A histidine flanked by other histidines marks the largely helical site on a DinB family protein from an unclassified Hymenobacter. The binder is a nanobody, numbered sequentially along its chain. All structures and binding outcomes here are computed predictions rather than measurements.

Target: MNHEKTIVDLILSQFEGKVQQTTAVFTALGAEAAQVPVAPDRNTVGYLLGHLVAVHDKLLEGLSLGERLHPEWDGLFLAPQQAGAAYPPYQELLAAWQQVNAALVAGFATLSVADWLTKHAYVSDADFAHEPHRNKLNLLLSRTGHLFHHGGQLALVKR

Starting nanobody: QVQLVESGGGSVQAGGSLRLSCAASGKTSTINAYGWFRQAPGKEREGVAALDLIGNRLYYADSVKGRFTVSLDNAKNTVYLQMNSLKPEDTALYYCAAARESLGGELPESRFDYWGQGTQVTVSA

That histidine, target His146, joins His51 in hydrogen bonding to the backbone of binder Ile54 in CDR2. CDR1 meets target Lys58, while CDR3 reaches target His120, Tyr122 and Arg134. Each variant is compared with the parent sequence, the best design so far.

## Variant 1: CDR2

Leu51Val + Ile54Phe + Asn56Leu is predicted to weaken binding greatly. Originally, binder Leu51 rests on target Pro80, Ile54 on Val55 and Arg143, and Asn56 on His51. The variant has no reliable pose, so crowding by phenylalanine is only a possibility.

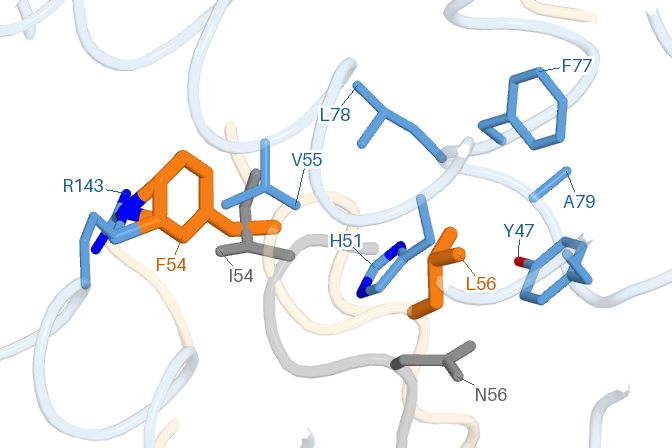
Ile54Phe and Asn56Leu (old side chains gray, new orange) near target Tyr47, His51, Val55 and Arg143 (blue). Each close-up shows one of several predicted models, with close polar atoms joined by dashes; some don't hold up in repeat predictions, and the text doesn't count them.

## Variant 2: CDR2 and CDR3

Ile54Ser + Arg57Asn + Glu101Gln is predicted to weaken binding sharply. It removes the hydrophobic side chain at 54, an arginine grazing target His149, and the charge that pairs with target Arg134. The binder cannot be placed with confidence, and these effects cannot be separated.

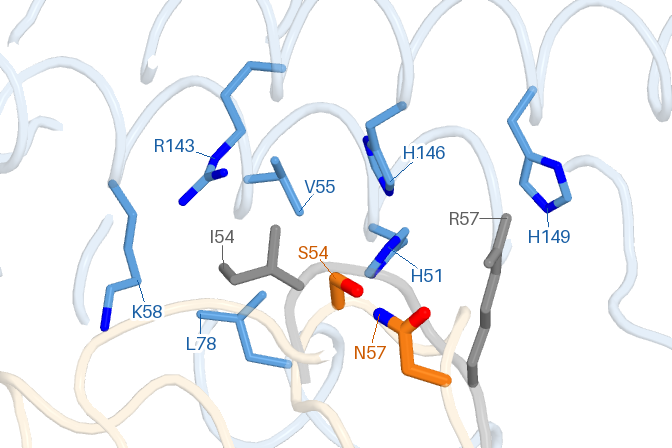
Ile54Ser and Arg57Asn, laid onto the earlier pose, near target Val55, Arg143 and His149.

## Variant 3: position 32

Asn32Glu is predicted to strengthen binding. Asparagine hydrogen bonds to target Lys58, whereas glutamate forms salt bridges with both Lys58 and Arg143, a likely source of the gain. Binder Ser29 loses its bond to Lys58, but the CDR3 backbone gains bonds to target Ser142 and Arg143. Glu32 enters the parent sequence.

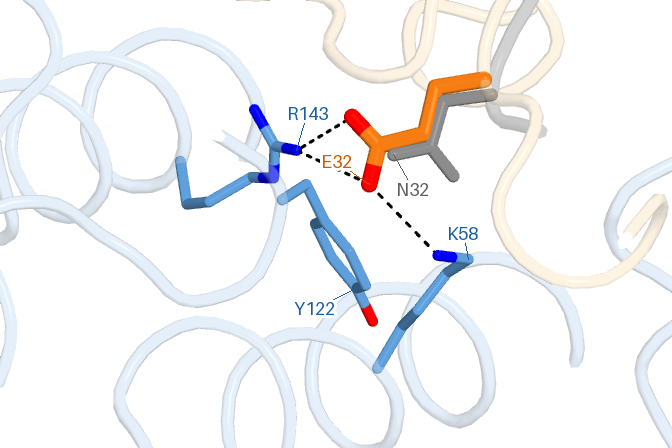
Asn32Glu with target Lys58, Tyr122 and Arg143.

## Variant 4: position 101

Glu101Gln alone is predicted to weaken binding greatly. The glutamate hydrogen bonds to target His120 and forms a salt bridge with Arg134. Glutamine, similar in shape but neutral, yields no dependable pose, suggesting that the charge matters.

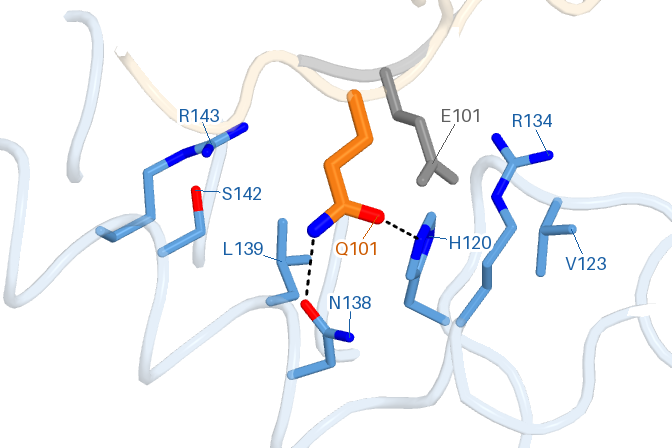
Glu101Gln with target His120 and Arg134.

## Variant 5: position 55

Gly55Asn is predicted to weaken binding. Glycine grazes target His146 and His150, and asparagine merely brushes His146. Binder Asn56 loses its packing against target His51, and Gly104 its bond to Ser142, so the amide appears to disturb other contacts without compensation.

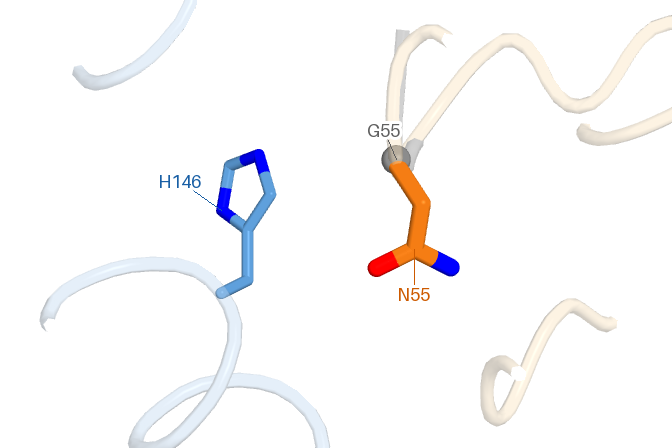
Gly55Asn beside target His146.

## Variant 6: all three loops

With Thr30Ser + Ile54Thr + Arg100Ala, predicted binding weakens. Binder Thr54 retains the isoleucine's contacts, and Ser30 and Ala100 both lie against target Tyr122. The salt bridge from Arg100 to target Asp127 disappears. That loss, or a more polar side chain against target Val55, could contribute.

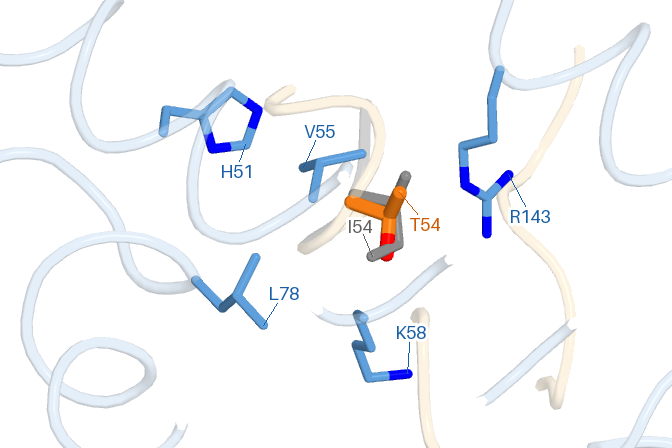
Ile54Thr with target His51, Val55 and Arg143.

## Variant 7: an acid and two rings

Gly55Asp + Arg100Tyr + Leu103Phe is predicted to weaken binding substantially. Binder Asp55 finds no stable partner, and Tyr100 replaces the salt bridge to target Asp127 with hydrogen bonds to Asp127 and Arg134. Binder Phe103 still touches target Ser142 but loses the backbone bond to it and the packing against Leu139. No single cause is isolated.

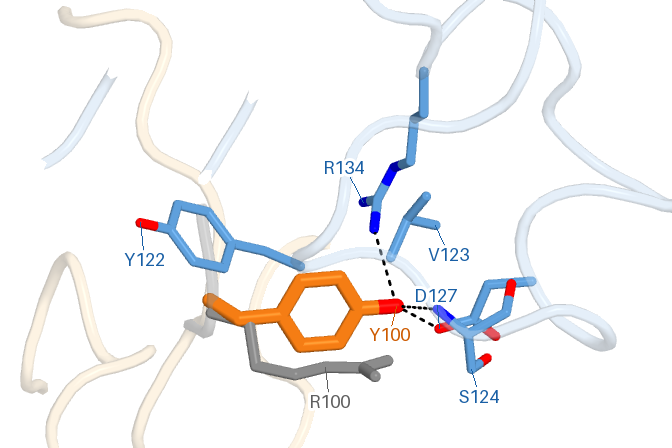
Arg100Tyr with target Tyr122, Asp127 and Arg134.

## Variant 8: position 104

Gly104Ile is predicted to weaken binding. The glycine backbone bonds to target Ser142, while isoleucine makes no lasting contact. Binder Ser102 and Leu103 also lose their backbone bonds to the target, suggesting that a branched residue disfavors this loop shape.

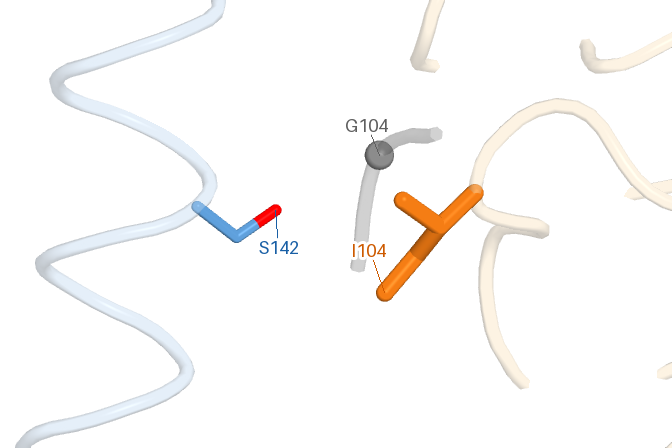
Gly104Ile near target Ser142.

## Variant 9: positions 100 to 102

Arg100Met + Glu101Gln + Ser102Gln is predicted to weaken binding greatly. Binder Gln101 keeps the hydrogen bond to target His120, and Gln102 adds a backbone bond to Ser142. However, the salt bridges from binder positions 100, 101 and 32 to target Asp127, Arg134 and Lys58, respectively, vanish. Given variant 4, Glu101Gln may suffice to explain the result.

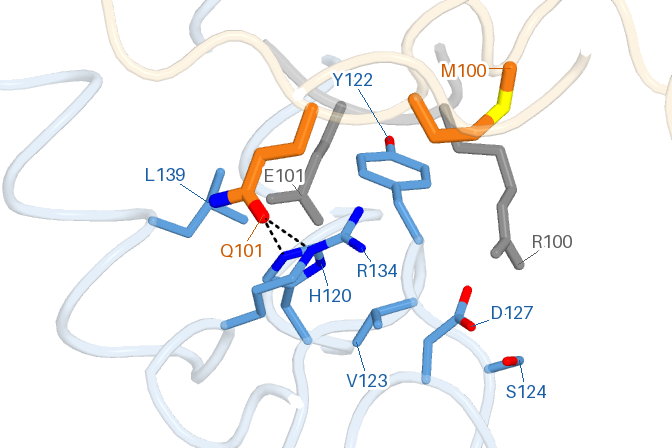
Glu101Gln and Arg100Met with target His120, Tyr122, Asp127 and Arg134.

## Variant 10: three larger residues

Gly55Ala + Ser102Asn + Leu103Phe weakens predicted binding by a wide margin. Binder Ala55 and Asn102 behave like their predecessors, while Phe103 spreads across target Arg134, Asn138, Leu139 and Ser142 without leucine's backbone bond. Binder Leu53 also leaves target Leu78. These shifts do not clearly explain so large a decline.

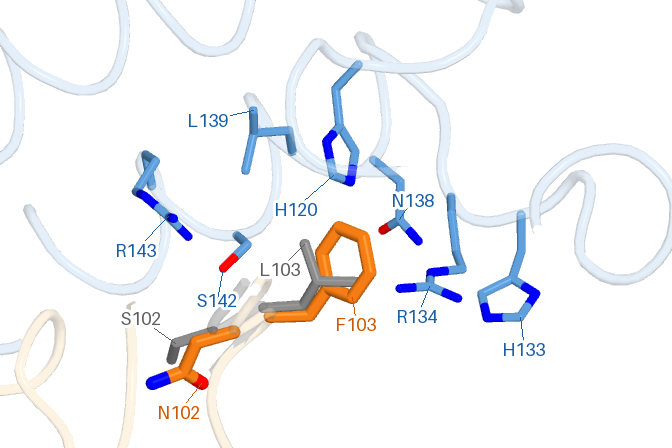
Leu103Phe and Ser102Asn with target Arg134, Leu139, Ser142 and Arg143.

## Variant 11: CDR1 and CDR2

Thr30Ser + Gly55Tyr + Asn56Leu is predicted to strengthen binding. Where glycine hardly made contact, Tyr55 lies against target His146 and His149 and hydrogen bonds to the backbones of Ser142 and His146. Binder Leu56 exchanges a hydrogen bond to target Tyr47 for packing and stays against His51. Position 30 still only skims target Lys58.

Better coverage of the target's aromatic rings plausibly explains the gain, although no substitution is tested alone. All three are carried forward.

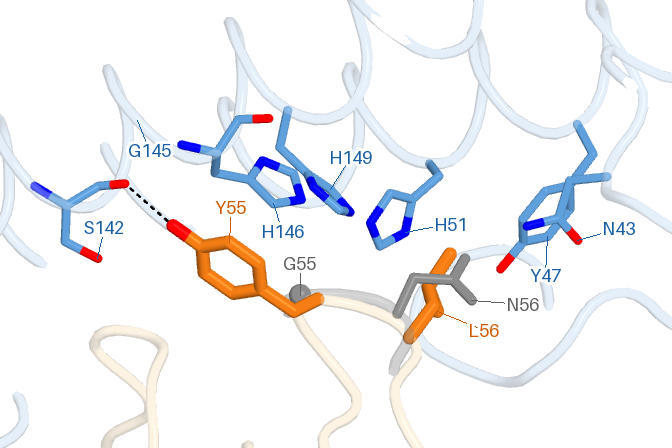
Asn56Leu and Gly55Tyr with target Tyr47, His51, His146 and His149.

## Variant 12: charged positions

Arg57Lys + Glu101Gly + Asp113Glu is predicted to weaken binding. Binder Lys57 loses a marginal contact, and Glu113 remains near the like charge of target Asp127. Gly101 gives up target His120 and Arg134 entirely, the likeliest cause in light of variant 4.

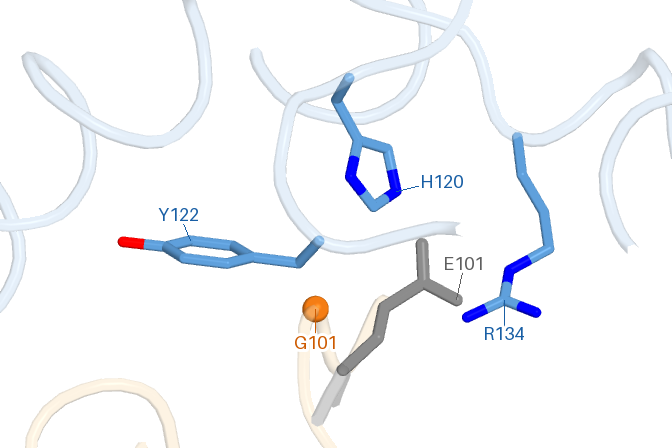
Glu101Gly with target His120, Tyr122 and Arg134.

## Variant 13: position 56

Leu56Lys is predicted to weaken binding. Lysine preserves the packing against target Tyr47 and His51 and adds hydrogen bonds to Tyr47 and the backbones of Leu78 and Ala79. The contacts alone do not explain the outcome; partly burying a charge may cost more than those bonds return.

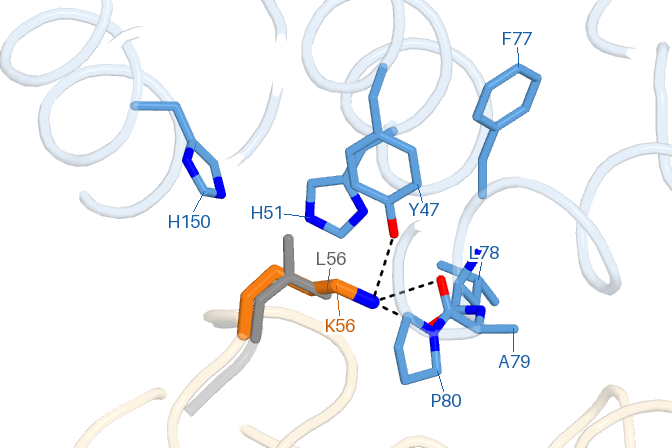
Leu56Lys with target Tyr47, His51, Leu78 and Ala79.

## Variant 14: position 100

Arg100Leu is predicted to strengthen binding. In the current parent sequence, arginine rests on target Tyr122 without its earlier salt bridge. Leucine keeps that packing, and binder Lys27 and Ser30 join it, although Tyr55 and Ser102 lose bonds to target Ser142 and Arg143. Binder Glu101 now also packs against target Arg134, perhaps helped by the removal of a nearby positive charge. Leu100 is retained.

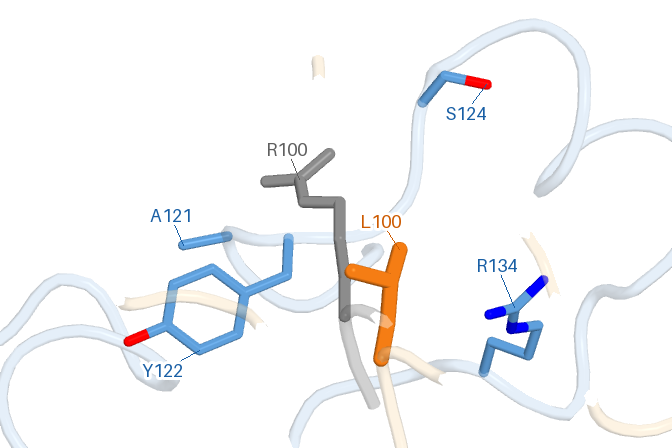
Arg100Leu with target Tyr122 and Arg134.

## Variant 15: branched side chains

Glu32Thr + Leu53Ile + Leu103Val is predicted to weaken binding. Binder Ile53 still meets target Leu78, and position 103 has no stable contact before or after. Thr32 forfeits the salt bridges to target Lys58 and Arg143, probably the main cost.

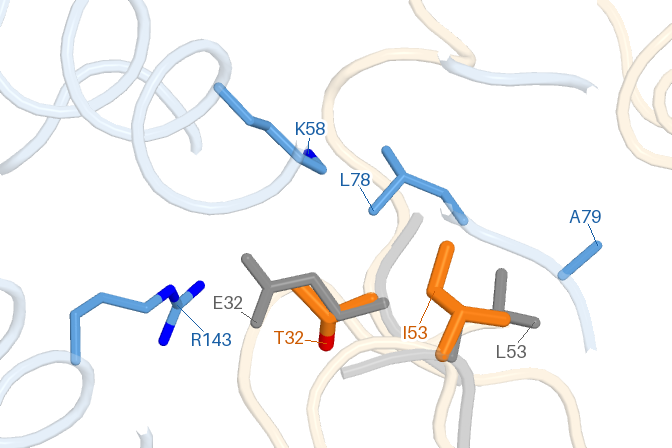
Leu53Ile and Glu32Thr with target Lys58, Leu78 and Arg143.

## What the target favors

Variant 14 is the best design overall and is predicted to bind far more strongly than the start. It carries Thr30Ser + Asn32Glu + Gly55Tyr + Asn56Leu + Arg100Leu.

Final nanobody: QVQLVESGGGSVQAGGSLRLSCAASGKTSSIEAYGWFRQAPGKEREGVAALDLIYLRLYYADSVKGRFTVSLDNAKNTVYLQMNSLKPEDTALYYCAAALESLGGELPESRFDYWGQGTQVTVSA

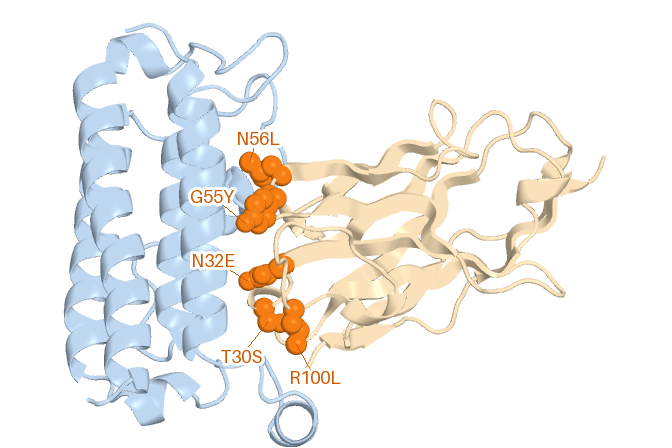
The final complex, with the target pale blue, the binder pale orange and side chains that differ from the start as orange spheres.

The predictions favor glutamates at binder positions 32 and 101, the first pairing with target Lys58 and Arg143, the second with His120 and Arg134. In CDR2, they favor keeping Ile54, whose backbone bonds to target His51 and His146, alongside an aromatic Tyr55 and a hydrophobic Leu56 that cover the histidines and Tyr47. With these in place, leucine at binder position 100 suits target Tyr122.

They disfavor removing either acid, placing asparagine at 55 or lysine at 56, and replacing Gly104 with isoleucine. Other residues at 54 and phenylalanine at 103 also fare poorly, though they are tested only in combinations.